# Nanobody swaps against a 4'-phosphopantetheinyl transferase domain

The target was a 4'-phosphopantetheinyl transferase domain-containing protein from Eubacteriales.

Target sequence: MTGIDVADVNRIERLLKYNPTFLDSLFCAEEKEYLALRGNNPETIAEFLSLKEAALKALDAREKSDGYSLVEVRVLPNGRHGLVLKGEFRDKKVSASIFHTENNAVAVAETAEN

Starting nanobody, numbered sequentially: QVQLVESGGGLVQAGGSLRLSCAASGSISSSNVMGWYRQAPGKQRELVAAITREGSTYYADSVKGRFTISRDNAKNTVYLQMNSLKPGDTAVYYCNLIRKDGDESLAYWGQGTQVTVSS

This is the structural model for those sequences.
């Protein structure tokens, strides 16, 4: 299965300016540490958010209330994004790619065979 | 190179419908995303809808429930069915194709088609 999601960088920049605590509802401590290390860059936040949403869609899990806690984003040494799956998705495999256009992060996620 | 040719724009009254089409040709990889963006005068270009080759879709909140994106992979053609059109949907609509080349994203754009919704 595949999932796609898009996050608007300018909208995230505005949210950060007016209510930066929104990060607490979206990201775990490890993700927030990395984002803070990157200065809470709205482009990086958009990448993380779109990747989490795309992965949840690929898992057919977009209706789960705890979904954001089950899919966590990591940045690999080569700069690419990896996903850590938890709970009921611990044994699943999801690959993801991030694309950029003018003002958007576009994430595509795909489930793989075990 | 990828070429994108849009069609289907025009003038329609509020509440009406239009169907946009975009045919892609050239070096199209097996892994790509096609979609529609729009730009109204004085505004930034915004993503309206996107679709993967496997049929997974994204819609902007402003069009969800009114617009439907689809694609015909055999023809490398993407469609946007626009129903219940509002004056706020007036814009130039651009077809887009995104693919990977190694680690980099490549984006291709059509020339755009005008959609005008009168009240």
């Amino acid at each position: 299965m595949t999932g796609i999601d898009v996050a608007d960088v300018n909208r995230i920049e505005r949210l950060l300016k007016y209510n930066p605590t929104f990060l607490d509802s979206l990201f775990c401590a490890e993700e927030k540490e990395y984002l803070a290390l990157r200065g809470n860059n709205p482009e990086t936040i958009a990448e993380f958010l779109s990747l989490k949403e795309a992965a949840l869609k690929a898992l057919d899990a977009r209706e789960k209330s705890d979904g954001y806690s089950l899919v966590e984003v990591r940045v690999l040494p080569n700069g690419r994004h990896g996903l850590v799956l938890k709970g009921e998705f611990r044994d699943k495999k999801v690959s993801a790619s991030i694309f950029h256009t003018e003002n958007n992060a576009v994430a595509v996620a795909e489930t793989a065979e075990n | 190179q990828v070429q994108l040719v849009e069609s289907g724009g025009g003038l329609v009254q509020a509440g009406g419908s239009l169907r946009l089409s975009c045919a892609a040709s050239g070096s199209i990889s097996s892994s790509n995303v096609m979609g529609w963006y729009r730009q109204a005068p004085g505004k930034q270009r915004e993503l309206v809808a996107a679709i993967t080759r496997e049929g997974s879709t994204y819609y902007a909140d402003s069009v969800k429930g009114r617009f439907t994106i689809s694609r015909d992979n055999a023809k490398n053609t993407v469609y946007l069915q626009m129903n219940s059109l509002k004056p706020g949907d007036t814009a130039v609509y651009y077809c887009n194709l995104i693919r990977k080349d190694g680690d980099e994203s490549l984006a291709y754009w059509g020339q755009g088609t005008q959609v005008t919704v009168s009240s």

All structures and binding effects described here came from computational prediction, not laboratory testing.

## E to F at position 54, S to R at position 105

Binder E54, in CDR2, lay against target T2 and near the like-charged E110. Binder S105, in CDR3, touched target F99. Once both swaps were made, the predicted interaction was severely undermined. No reliable pose emerged to show why, and the starting design remained the parent sequence.

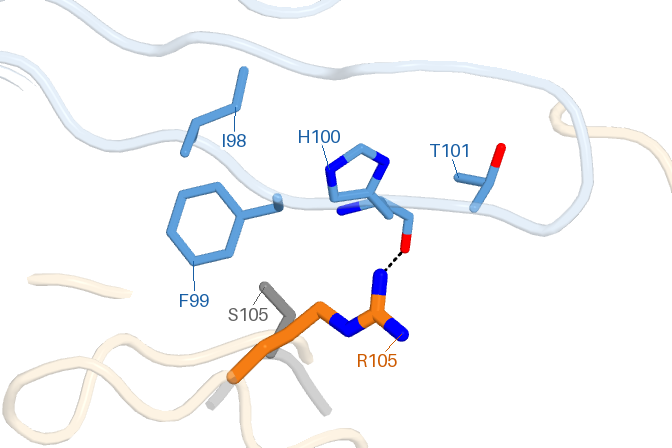
S to R at position 105 near target F99 and H100, with the old side chain gray, the new one orange and target residues blue. Each close-up shows one of several predicted models, with close polar atoms joined by dashes; the description keeps to bonds found in a majority of the models.

## E to R at position 54, D to E at position 103

Binder E54 again faced target E110, while CDR3's D103 had no steady contact. The variant was predicted to outbind the parent sequence. R54 formed a salt bridge with target E110, plausibly turning repulsion into attraction, and E103 grazed target R80. Binder S105 gained contact with target H100, while binder V33 lost target I4 and binder Y37 lost its hydrogen bond to target T101. Both swaps were carried forward.

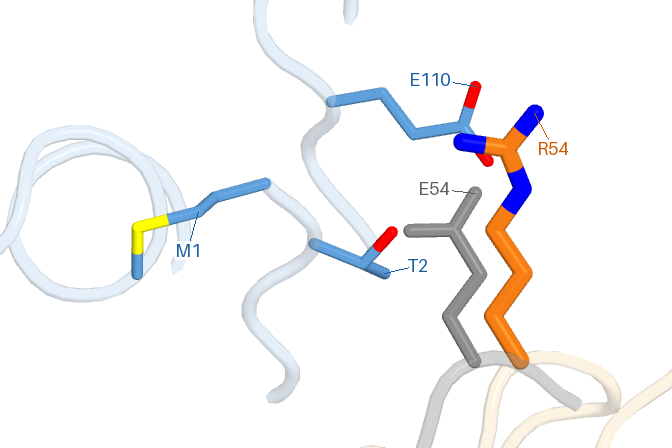
E to R at position 54 near target T2 and E110.

## E to Y at position 103, S to N at position 105

Binder E103 grazed target R80, and S105 rested on target F99 and H100, hydrogen-bonding to the H100 backbone. The variant's predicted engagement faded sharply, leaving no dependable pose. Losing the charge near R80 or disturbing serine's bond could have been responsible.

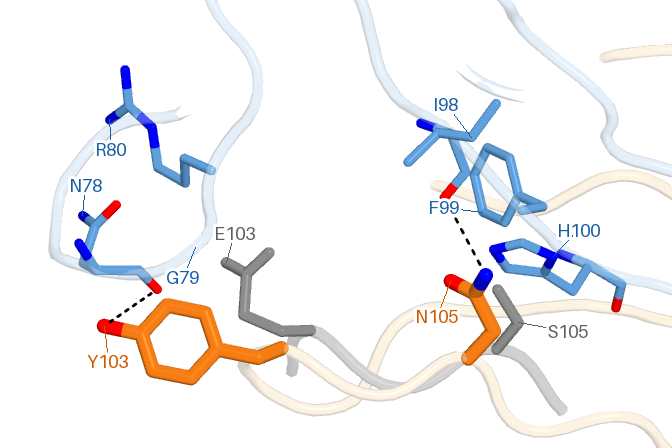
S to N at position 105 and E to Y at position 103 near target R80, F99 and H100.

## A to K at position 50, S to Y at position 105

Binder A50, in CDR2, brushed target I4, while S105 bonded to the target's H100 backbone. Predicted affinity after these swaps was greatly reduced. The complex could not be placed with confidence; a charge beside nonpolar I4 and a ring replacing serine were both possible causes.

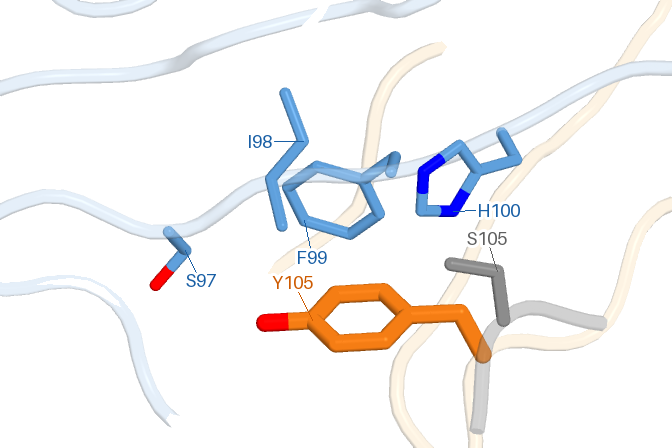
S to Y at position 105, overlaid on the parent pose near target F99 and H100.

## I to V at position 98, S to N at position 105

Binder I98, in CDR3, contacted target F99, T101 and V106, and S105 lay along target F99 and H100. Adding these swaps made modelled binding much weaker, with no trustworthy pose. N105 had now appeared twice with this result, casting suspicion on it without isolating it.

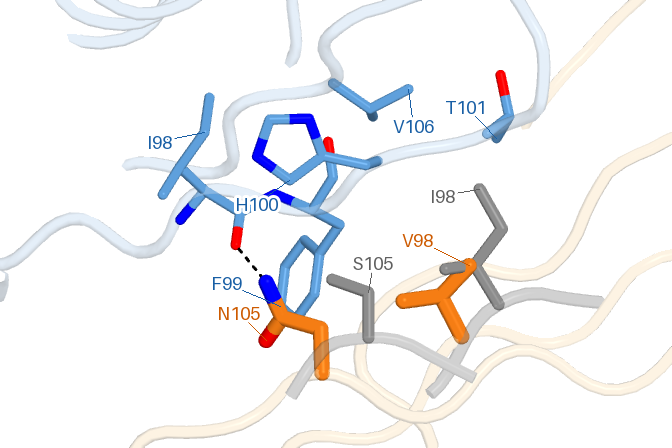
S to N at position 105 and I to V at position 98 near target F99, H100, T101 and V106.

## S to G at position 56, S to V at position 105

Both binder serines hydrogen-bonded to target backbone, CDR2's S56 at T2 and S105 at H100. Computed binding was strongly diminished, and the pose became uncertain. Glycine may have loosened CDR2, or branched valine may have sat poorly against the target strand.

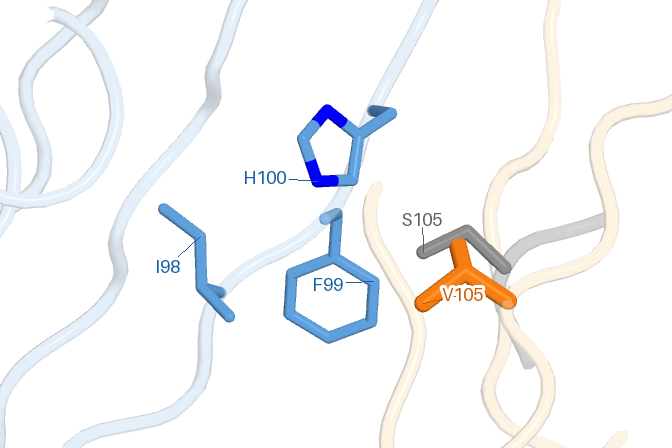
S to V at position 105 near target I98, F99 and H100.

## Y to V at position 58, K to M at position 100

Binder Y58, in CDR2, covered target D5 and V6. CDR3's K100 lay on target F99 and hydrogen-bonded to the target's I98 backbone. With both replaced, the predicted interaction was badly undermined, and no credible pose remained. Methionine kept a long side chain but lacked lysine's amine, a possible loss beside exposed backbone.

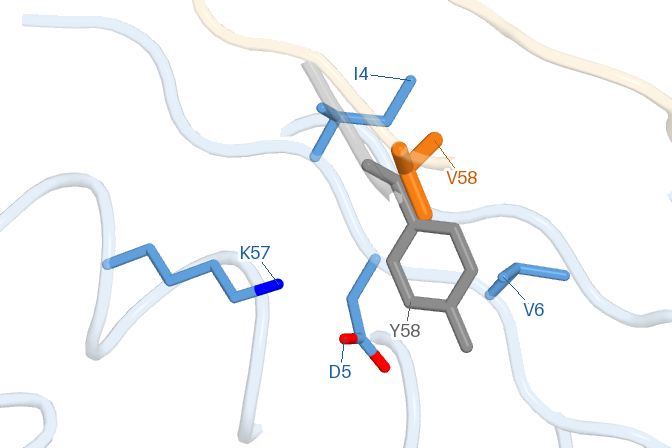
Y to V at position 58 near target D5, V6 and K57.

## R to Q at position 54, S to T at position 105

Binder R54 paired with target E110, and S105 with the target's H100 backbone. The variant was predicted to underperform the parent sequence by a wide margin. Its pose was unresolved, but neutral glutamine could not have kept the salt bridge, and threonine's retained hydroxyl did not rescue the pair.

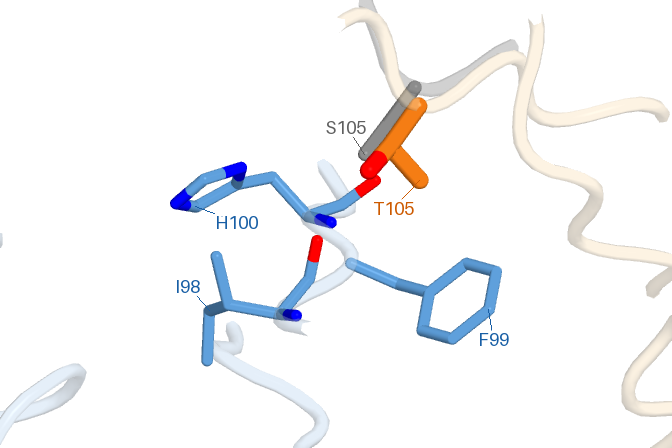
S to T at position 105, overlaid on the parent pose near target F99 and H100.

## Y to D at position 58, A to Y at position 107

Binder Y58 lay over target D5 and V6, while CDR3's A107 only skimmed target H100. Predicted engagement intensified greatly. D58 touched target I4 and D5, hydrogen-bonded to the V6 backbone and formed a salt bridge with K57, which may have offset the like charge of D5. Y107 spread across target T101 and E102. Binder V33 also regained target I4, and Q44 settled against target N10. Either swap could have driven the gain, and both entered the parent sequence.

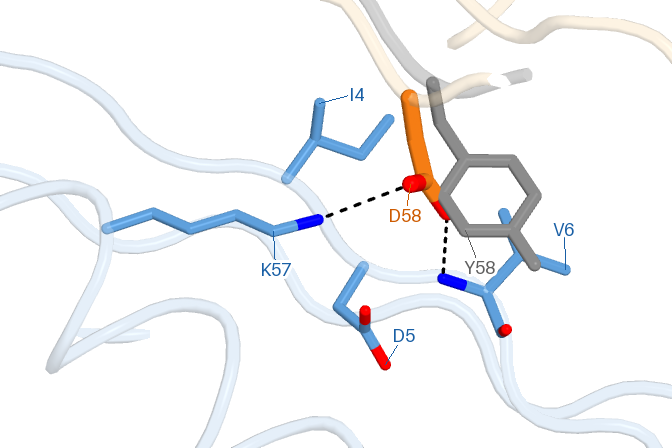
Y to D at position 58 near target I4, D5, V6 and K57.

## K to F at position 100, Y to K at position 107

Binder K100 contacted target F99 and the I98 backbone, and Y107 covered target T101 and E102. Computed affinity was steeply reduced, with no convincing pose. Any attraction between K107 and target E102 apparently could not make up for the changes.

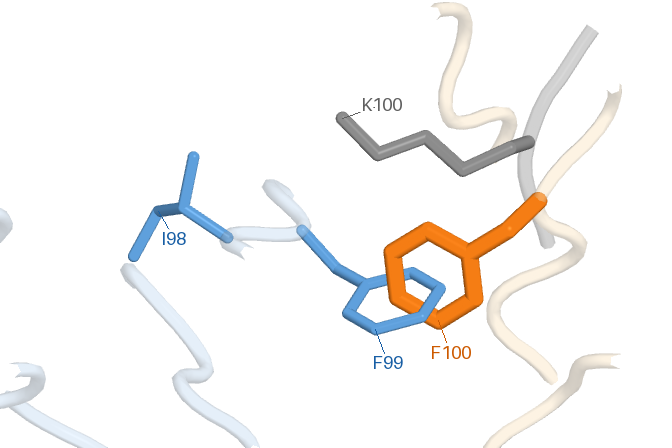
K to F at position 100, overlaid on the parent pose near target I98 and F99.

## K to L at position 100, Y to V at position 107

The same binder residues were swapped, K100 beside target F99 and Y107 beside target T101 and E102. This pair was expected to make binding far weaker, and the pose was again uncertain. Shorter aliphatic groups probably could not replace lysine's polar reach, tyrosine's broad surface, or both.

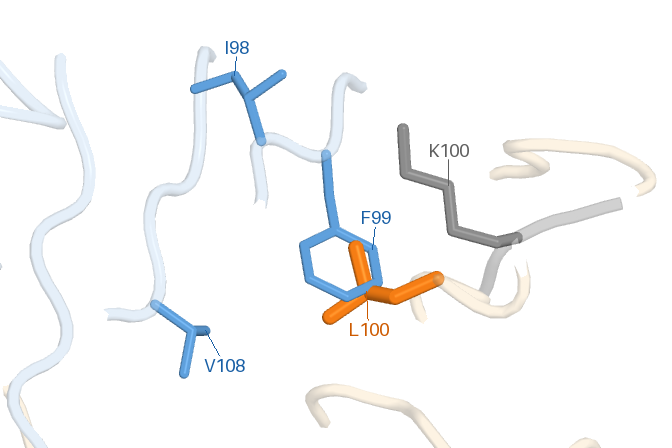
K to L at position 100, overlaid on the parent pose near target I98, F99 and V108.

## S to N at position 56, Y to F at position 107

Binder S56 touched target T2 and bonded to its backbone, while Y107 rested on target T101 and E102. Predicted binding was diminished. N56 and F107 kept those same contacts, leaving the decline unexplained; asparagine's extra bulk or the missing tyrosine hydroxyl may have mattered.

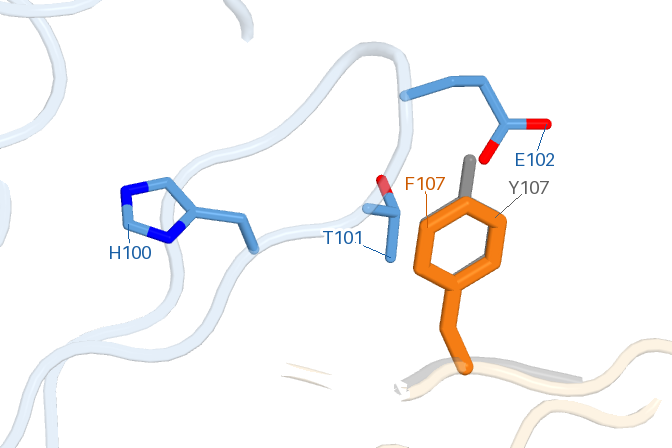
Y to F at position 107 near target T101 and E102.

## T to R at position 52, N to K at position 96

Binder T52, in CDR2, sat against target I4 and V108, and CDR3's N96 just reached target T101. Once both were swapped, the modelled interaction was heavily undermined, without a reliable pose. Long, charged arginine plausibly suited that nonpolar patch poorly, though K96 could also have contributed.

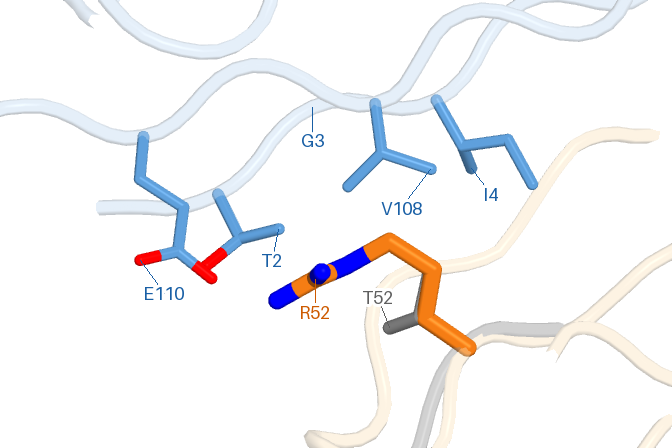
T to R at position 52, overlaid on the parent pose near target I4, V108 and E110.

## R to N at position 99, Y to L at position 107

Binder R99, in CDR3, grazed target F99, and Y107 lay across target T101 and E102. The variant was predicted to fall far short of the parent sequence. As with the other nonaromatic swaps at 107, no firm pose emerged, suggesting that the ring mattered.

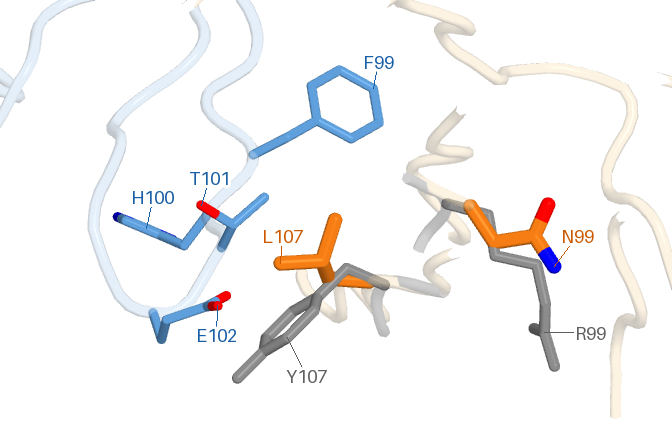
Y to L at position 107 and R to N at position 99, overlaid on the parent pose near target F99, T101 and E102.

## S to A at position 56, I to V at position 98

Binder S56 hydrogen-bonded to the target's T2 backbone, and binder I98 touched target F99, T101 and V106. Predicted engagement intensified. A56 still touched T2 without the bond, and V98 retained only F99. These losses did not explain the gain, although smaller side chains may have eased the fit. Both swaps joined the parent sequence.

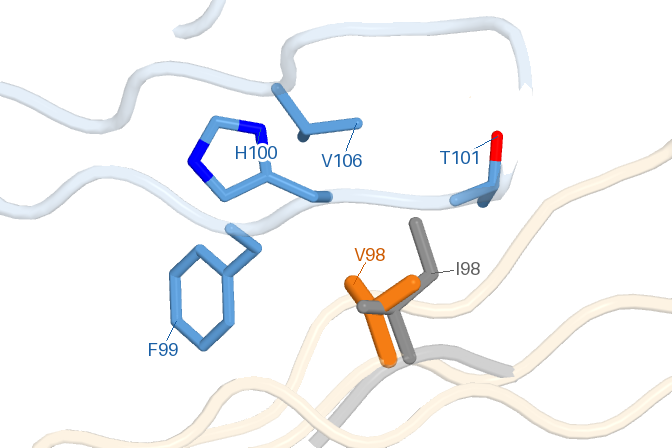
I to V at position 98 near target F99, T101 and V106.

## A to I at position 50, A to P at position 56

Binder A50 lightly touched target I4 and V6, and A56 rested on target T2. Predicted affinity was sharply reduced, and the pose could not be trusted. Isoleucine may have crowded the interface, or proline may have distorted CDR2.

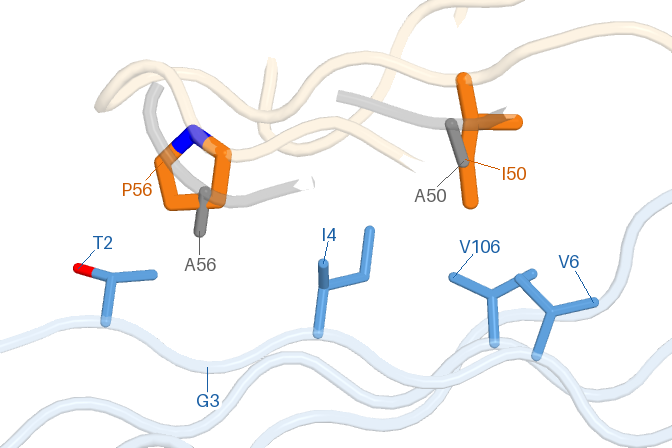
A to I at position 50 and A to P at position 56 near target T2, I4 and V6.

## R to I at position 99, S to Q at position 105

Binder R99 brushed target F99, while S105 touched F99 and bonded to the target's H100 backbone. Adding these swaps made computed binding weaker. I99 still grazed F99, and Q105 kept serine's contacts while adding hydrogen bonds to target H100 and the target's I98 backbone. The extra bonds did not explain the decline, which might have reflected the cost of ordering glutamine or losing arginine.

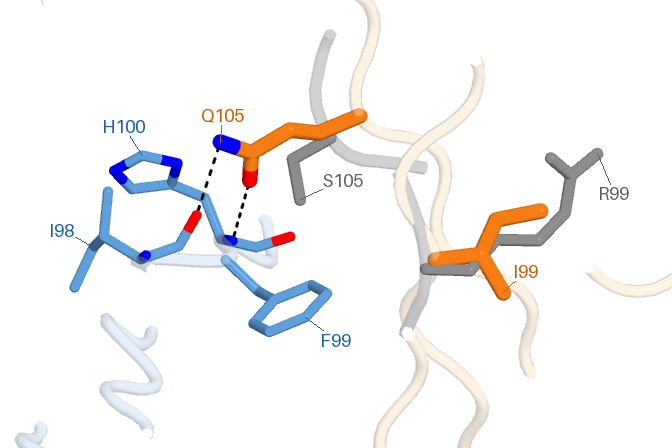
S to Q at position 105 and R to I at position 99 near target I98, F99 and H100.

## The final design and what the target favored

The best design carried R54, A56, D58, V98, E103 and Y107. It had a confidently modelled interface and was predicted to bind far better than the start.

Final sequence: QVQLVESGGGLVQAGGSLRLSCAASGSISSSNVMGWYRQAPGKQRELVAAITRRGATDYADSVKGRFTISRDNAKNTVYLQMNSLKPGDTAVYYCNLVRKDGEESLYYWGQGTQVTVSS

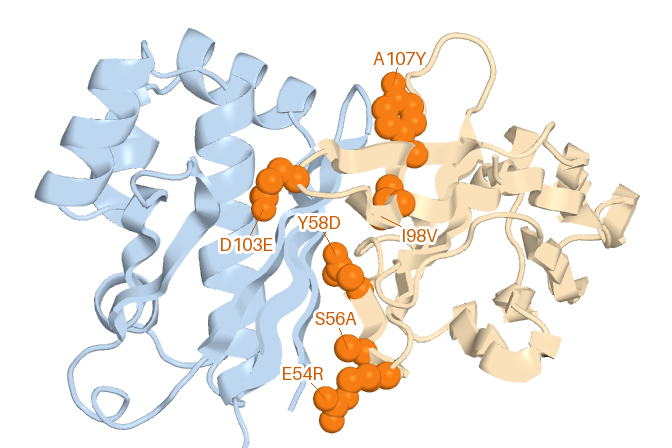
The final complex, with the target pale blue, the binder pale orange and side chains differing from the start as orange spheres.

Because swaps came in pairs, individual preferences remained inferences. In CDR2, the predictions favored a positive side chain at 54 for target E110 and a short acidic one at 58 for target K57 and the V6 backbone. They favored compact residues at 50, 52 and 56, along target T2, I4, V6 and V108.

In CDR3, they favored valine at 98 against target F99, lysine at 100 and serine at 105 for the target's I98 and H100 backbone, and tyrosine at 107 over target T101 and E102. Glutamate at 103 lay against target R80.

The predictions argued against added bulk at 50 or 52, proline at 56, nonpolar residues at 100 and losing the ring at 107. Every variant that replaced S105 or R99 also fared worse, even one that gained hydrogen bonds.